Target: lipocalin-like domain-containing protein from Tamlana, possibly a single domain of it.

Target sequence: MKKVVVLFVVLSSFLWSCSGDSENGSNQETDALVGTWVAQNIETTGTATFEVLDQNITAPIAGEGYDVDFSLTFSENPNNYTTEGSFGLEISVTYLFQTVSERIDDQEFLGNGTWSKDGNVLTITENGETTVLTISELTNTSLVLTAQETETITEDGLTYESEFDLEVSFVKQ

Starting nanobody (VHH), numbered sequentially along the chain: QVQLVESGGGLVQVGGSLRLSCVVSGSFSFLSPMGWYRQAPGKRREMVADILVLSLTFYAGSVKGRFTISRDNAKKTSYLQMNNVKPEDTGVYYCRLLYRGAYWGQGTQVTVSS

Folding the sequences together gives this model.
Amino acid sequence: MKKVVVLFVVLSSFLWSCSGDSENGSNQETDALVGTWVAQNIETTGTATFEVLDQNITAPIAGEGYDVDFSLTFSENPNNYTTEGSFGLEISVTYLFQTVSERIDDQEFLGNGTWSKDGNVLTITENGETTVLTISELTNTSLVLTAQETETITEDGLTYESEFDLEVSFVKQ
Amino acid sequence: QVQLVESGGGLVQVGGSLRLSCVVSGSFSFLSPMGWYRQAPGKRREMVADILVLSLTFYAGSVKGRFTISRDNAKKTSYLQMNNVKPEDTGVYYCRLLYRGAYWGQGTQVTVSS
């Protein structure tokens, strides 16, 4: 069975600055990030809105990890990260009183590359592609990474808008 | 860079069936909308079908009940199953992906003959 490597990339074409109300999220424990983190849960929630042929469709979307079996390892000097393992994602969409669900197996999280941290902003780079995450929690035993992505595309009478929140929780090995 | 390649076009008899495929190369999101459009000679390109999120689909009235759009995210592929084709289905069929912009394939010709 051939695995399809799909990074969770819900990014606009603009660079993101994660400086928000929690800018005081500069984690004084940069050493706490270094180590191996075992994923416990991955969730996404959001909405997708489509304007097609003068009709507006808004679809709430929820995603929950299943068979979560991956780890994320950070090292320092140099700042490298690696990931091992995979997860499944069950995504549901509700529209017109119907809920449709689909399972997407064998997803990989982030790949391998380099990292940098500025306060609670974690920047991951793999093969020249940059992903920006928020460190919403970092202790000696717990890590929570979050991201929010929005997108708007208009093409040939179709307007697509989306807003997604991602949360991944880890415990230190 | 994202690129889309259609295949499966050709000559088909009225009332027959044909399956088009669109393979995406490069990065995309399994949540990104994929669609099929067509253009007959001398006409504007028109929407045929769209798969918006997962299996949420939308069809032009002229093809509803005859055509089915689907996707296989593991293969990065969108499909358009065309059944009970009619002469007015003749045209160049393009696939489209919405992922940090709109991307189009080069098209595949479908010709319906009697």

All structures and outcomes here are computed predictions, and none comes from an experiment.

## Round 1: position 98

When introduced into this binder, p.Leu98Val is predicted to impair binding. Leu98, in CDR3, rests against target Ile153, Leu158 and Tyr160, whereas the variant cannot be placed reliably. Valine is also hydrophobic, but may be too short to reach this patch. The parent sequence stays.

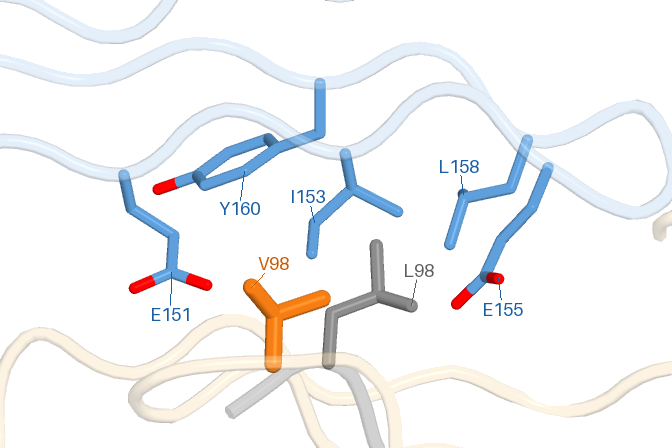
Close-up of p.Leu98Val near target Ile153, Leu158 and Tyr160, with the old side chain gray, the new one orange and target residues blue. These views use one predicted model apiece and draw its polar contacts as dashes; a bond that most other predictions lack is treated as absent in the text.

## Round 2: positions 53, 96 and 100

For the p.Val53Ser, p.Arg96Asn, p.Arg100Gln variant, predicted affinity falls sharply, and its placement is uncertain. In the parent sequence, CDR2 Val53 meets target Ile61 and Val93. In CDR3, Arg96 touches target Leu158 and the Arg100 backbone hydrogen-bonds to target Glu151. Losing a nonpolar contact or two positive charges could each matter. None of the mutations is kept.

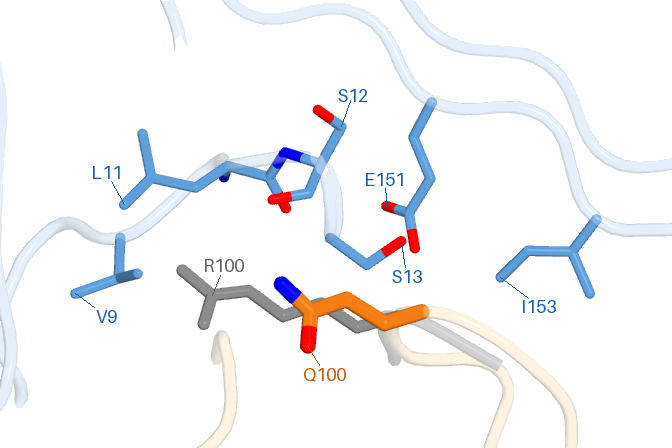
p.Arg100Gln, overlaid on the parent pose, near target Val9, Glu151 and Ile153.

## Round 3: position 28

The p.Phe28Val variant keeps about the same predicted affinity. Phe28, in CDR1, only grazes target Val6, and valine makes no lasting contact, so the ring seems dispensable. With no gain, the parent sequence stands.

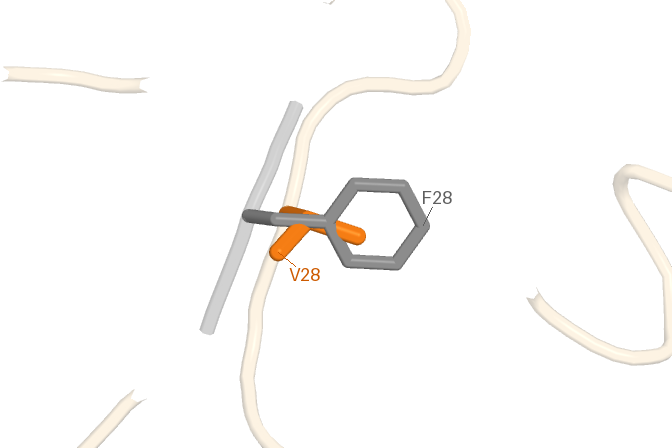
p.Phe28Val, with no target residue close enough to draw.

## Round 4: positions 33, 54 and 99

What is modeled here is p.Pro33Arg with p.Leu54Tyr and p.Tyr99Arg, and the set appears to impair binding severely. CDR1 Pro33 normally lies against target Tyr160, and CDR2 Leu54 against target Ile91, Ser92, Val93 and Glu102. CDR3 Tyr99 brushes target Glu151 and Ile153. No dependable pose emerges, perhaps because larger, more polar groups fit these packing sites poorly. All three are dropped.

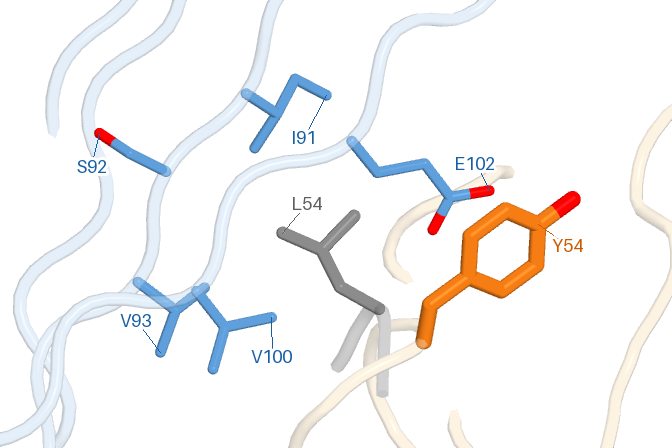
p.Leu54Tyr, overlaid on the parent pose, near target Ile91, Val93 and Glu102.

## Round 5: positions 29, 52 and 58

After p.Ser29Thr, p.Leu52Ile and p.Phe58Tyr, the binder likely binds as before. CDR1 Thr29 skims target Leu7, where serine had no steady partner. In CDR2, Ile52 retains target Phe50 and adds Ile57. Tyr58 trades target Val52 for Gln55 and Ile57, hydrogen-bonding to Gln55. The extra contacts bring no net predicted benefit, and the parent sequence is unchanged.

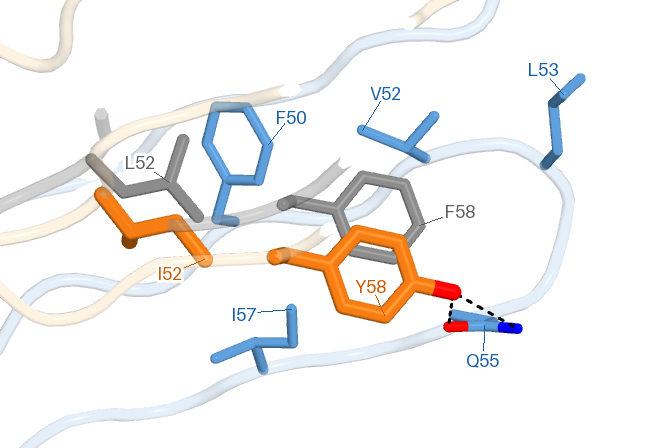
p.Phe58Tyr and p.Leu52Ile near target Phe50, Val52, Gln55 and Ile57.

## Round 6: positions 30, 31 and 100

The p.Phe30Trp, p.Leu31Ile, p.Arg100Thr variant is expected to lose much of its affinity. In the parent's CDR1, Phe30 contacts target Leu89, Ile91 and Ile104, while Leu31 contacts target Ile91 and Phe164. The variant has no reliable pose. A bulkier ring and altered branching may disturb this hydrophobic cluster, although losing Arg100 could also be responsible. The set is discarded.

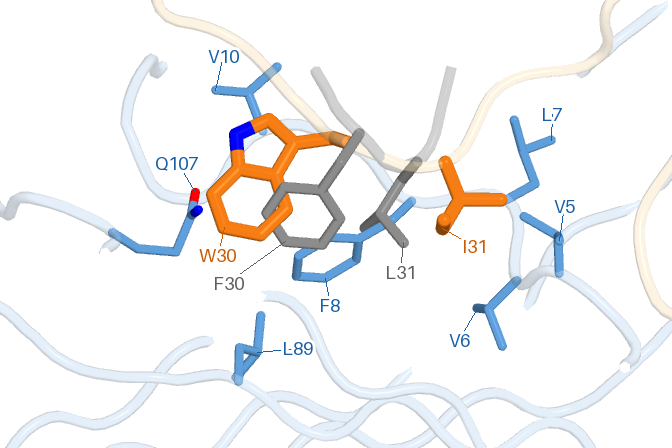
p.Phe30Trp and p.Leu31Ile near target Val6, Phe8 and Leu89.

## Round 7: positions 29 and 33

When introduced together, p.Ser29Leu and p.Pro33Tyr are predicted to impair binding greatly, leaving the pose unresolved. Ser29 has no stable target contact to lose, which casts suspicion on replacing Pro33 beside target Tyr160. Proline also restricts the backbone and may hold CDR1 in shape. Neither mutation is retained.

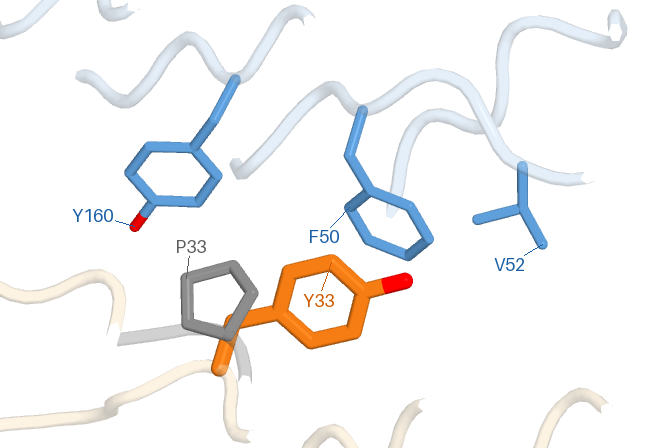
p.Pro33Tyr near target Phe50, Val52 and Tyr160.

## Round 8: positions 33 and 99

For the p.Pro33Gly, p.Tyr99Asp variant, computed affinity drops steeply, again without a trustworthy pose. Glycine removes the ring that meets target Tyr160 and may loosen the loop, while Asp99 could repel target Glu151. Large and small replacements for Pro33 have now fared badly, though always alongside other mutations. The parent sequence remains.

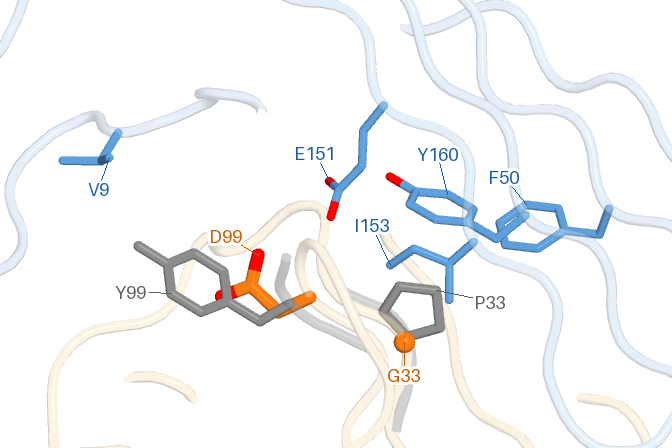
p.Tyr99Asp and p.Pro33Gly, overlaid on the parent pose, near target Phe50, Glu151 and Tyr160.

## Round 9: position 28

The p.Phe28Asp variant loses predicted affinity and cannot be positioned with confidence. Since valine is tolerated here, losing the faint contact with target Val6 is an unlikely cause. The negative charge may instead be unwelcome on this acidic target. Phe28 stays.

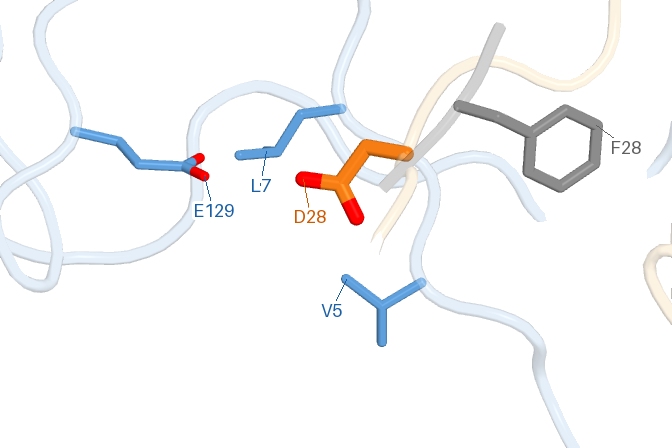
p.Phe28Asp, overlaid on the parent pose, near target Val5, Leu7 and Glu129.

## Round 10: position 30

The mutation modeled is p.Phe30Leu, and it appears to enhance binding. Leucine keeps target Ile91 and Ile104 but gives up Leu89. A smaller, flexible side chain may settle more easily among these aliphatic residues, though the contacts alone do not explain the gain. This variant becomes the parent sequence.

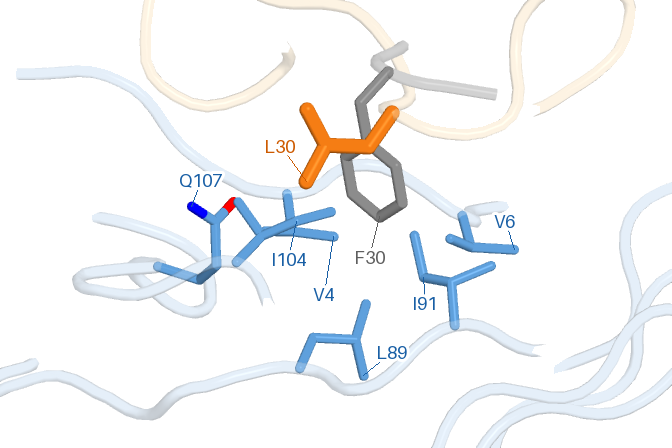
p.Phe30Leu near target Leu89, Ile91 and Ile104.

## Round 11: positions 58 and 100

After p.Phe58Trp and p.Arg100Leu, the binder likely binds far more loosely, with no credible pose. In the current parent, Phe58 rests on target Val52. Arg100 touches target Val9, forms a salt bridge with Glu149 and keeps its backbone bond to Glu151. Leucine cannot supply that salt bridge, and tryptophan may crowd its site. Both are dropped.

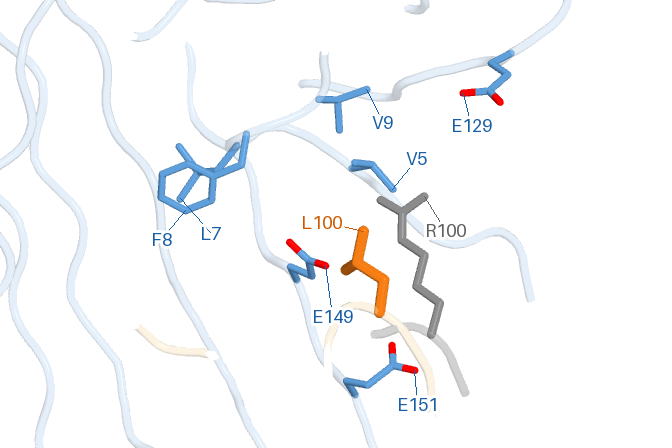
p.Arg100Leu near target Val9, Glu149 and Glu151.

## Round 12: positions 52 and 99

The p.Leu52Pro, p.Tyr99Trp variant is expected to gain affinity. Pro52 still meets target Phe50, and Trp99 only lightly touches target Val6, Glu151 and Ile153, but the pose shifts. Binder Phe58 gains target Tyr95, Arg96 gains target Leu158, and the Ala102 backbone hydrogen-bonds to target Glu155.

In exchange, binder Pro33 loses target Phe50, Met47 loses target Val52, and Arg45 loses a salt bridge with target Asp156. The benefit may come from this repositioning and cannot be assigned to either mutation. Both enter the parent sequence.

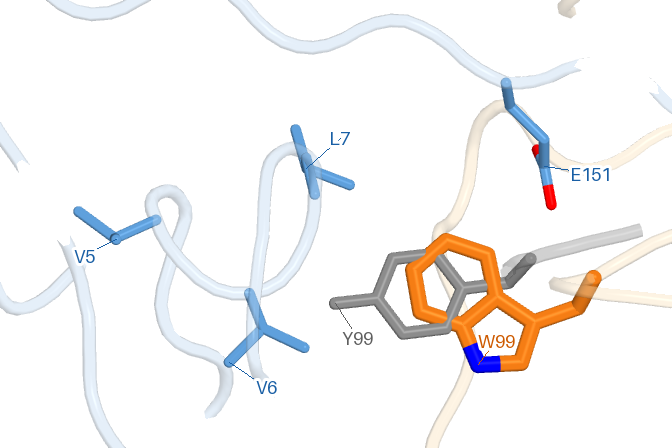
p.Tyr99Trp near target Val6, Leu7 and Glu151.

## Round 13: positions 31, 54 and 59

When introduced into this binder, p.Leu31Met, p.Leu54Phe and p.Tyr59Met are predicted to weaken binding. Met31 adds target Phe8 and Ile61 to Ile91 and Phe164. Phe54 keeps target Ile91 but exchanges Ser92 and Val93 for Glu102 and Ile104. CDR2 Met59, like tyrosine, scarcely reaches target Leu53. Binder Val53 gains target Phe50, but framework Asn73 loses its hydrogen bond to target Glu102, possibly offsetting the added packing. The set is not kept.

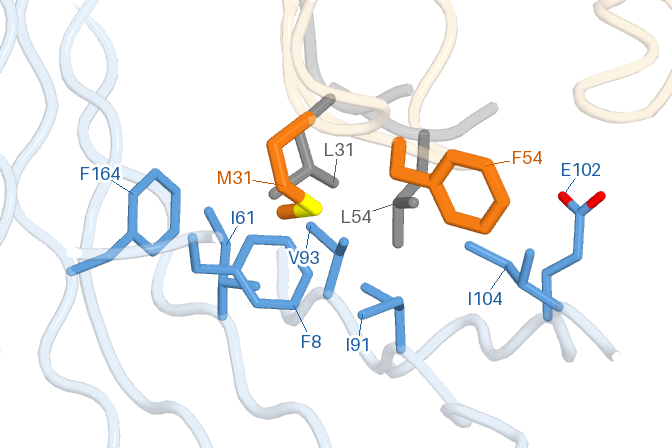
p.Leu31Met and p.Leu54Phe near target Phe8, Ile61, Ile91, Glu102 and Phe164.

## Round 14: position 54

For p.Leu54Phe alone, predicted affinity falls sharply. The ring retains target Ile91 and Val93, leaves Ser92 and reaches Val100, Ser101 and Glu102. However, neighboring binder Val53 loses target Ile61, suggesting that in this parent the ring fits at the expense of nearby packing. Leu54 stays.

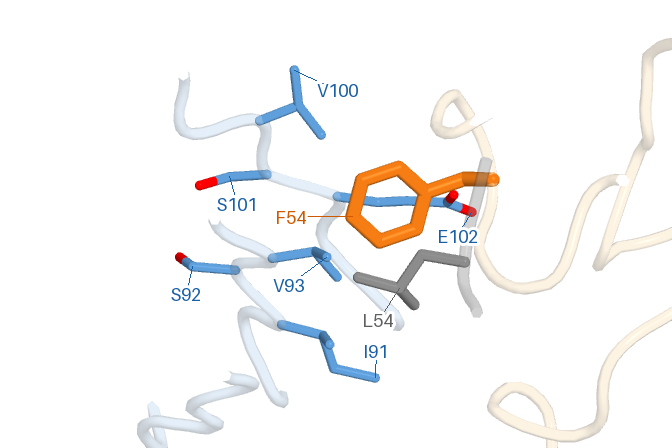
p.Leu54Phe near target Ile91, Val93, Val100 and Glu102.

## Round 15: position 54

The p.Leu54Ile variant roughly keeps its predicted affinity. Isoleucine preserves target Ile91, Ser92 and Val93 and adds Val100, Ser101 and Glu102. A side chain of leucine's size seems to fit, but broader contact gives no advantage, so the parent sequence is retained.

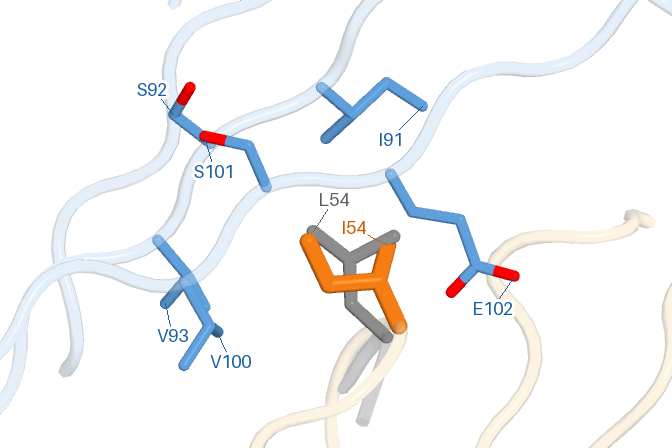
p.Leu54Ile near target Ile91, Ser92, Val93 and Val100.

## Round 16: positions 31, 52 and 54

What is modeled is p.Leu31Met with p.Pro52Leu and p.Leu54Phe, and the combination appears to enhance binding. Met31 again adds target Phe8 and Ile61, and Phe54 has the same partners as in round 14. The restored Leu52 meets target Ala48 instead of Phe50.

The pose shifts, bringing binder Pro33 and Asp50 onto target Phe50 and Met47 back onto target Val52. Binder Leu30, Phe58 and Arg96 give up packing with target Ile104, Tyr95 and Leu158, respectively. Met31 and Phe54 were both present in round 13, so their value seems to depend on context, perhaps a CDR2 freed from proline or the retained Tyr59. All three mutations are carried forward.

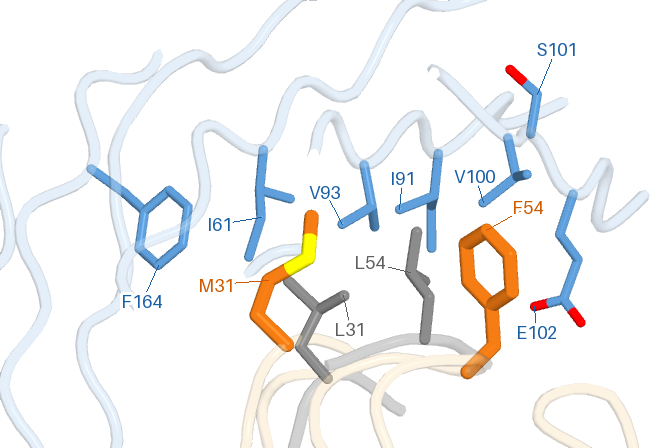
p.Leu54Phe and p.Leu31Met near target Ile61, Ile91, Val93 and Phe164.

## Round 17: positions 54 and 96

After p.Phe54Met and p.Arg96Ser, the binder likely binds much more loosely and has no dependable pose. Methionine removes the ring lying across target Ile91, Val93 and Val100 to Glu102. Arg96 only grazes target Phe50 and Leu158, but may contribute charge or support CDR3. Either loss could be responsible, and neither mutation is kept.

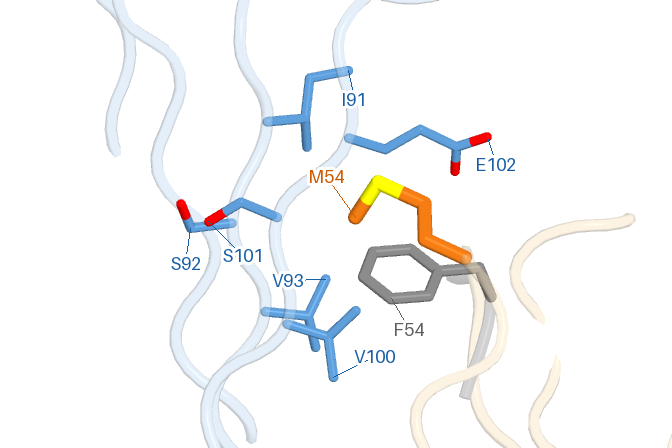
p.Phe54Met near target Ile91, Val93, Val100 and Glu102.

## What the predictions favor

The best design is the round 16 variant, carrying p.Phe30Leu, p.Leu31Met, p.Leu54Phe and p.Tyr99Trp. It is predicted to bind far better than the start, with a confidently modeled interface.

Final sequence: QVQLVESGGGLVQVGGSLRLSCVVSGSFSLMSPMGWYRQAPGKRREMVADILVFSLTFYAGSVKGRFTISRDNAKKTSYLQMNNVKPEDTGVYYCRLLWRGAYWGQGTQVTVSS

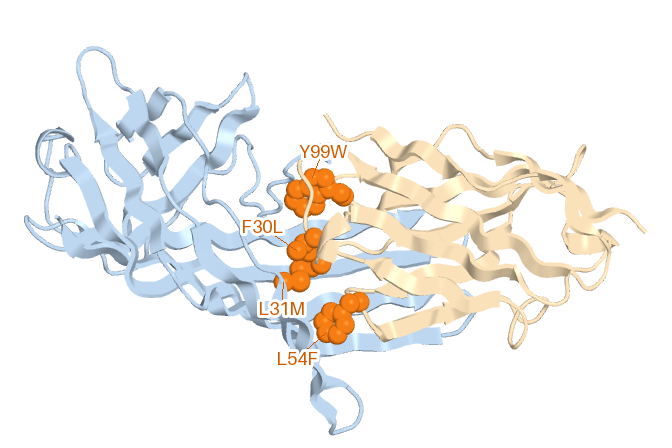
The whole final complex, with the target pale blue, the binder pale orange and side chains that differ from the start as orange spheres.

The predictions favor well-fitted hydrophobic side chains against the target's strands. Binder Leu30, Met31, Val53 and Phe54 cover the patch around target Ile61, Ile91, Val93 and Phe164, with Leu56 extending to target Tyr95. Leucine is preferred to phenylalanine at position 30. Position 54 accepts leucine or isoleucine beside Pro52, while phenylalanine is favored only in combination with Met31 and Leu52.

Around target Phe50, Val52 and Tyr160, the modeled interface relies on binder Pro33, Met47, an aromatic residue at 58 and Leu98, which also reaches target Ile153 and Leu158. Polar anchors complete it: binder Arg100 pairs with target Glu149, beside Trp99, and bonds through its backbone to Glu151, while Asn73 hydrogen-bonds to target Glu102.

The predictions argue against shortening Leu98, placing aspartate at 28, or adding Phe54 alone beside Pro52. Every variant replacing Pro33, Arg96 or Arg100 also fares much worse, although none isolates those changes. Extra contacts alone are a poor guide, because the predicted gains seem to depend on how the loops fit together.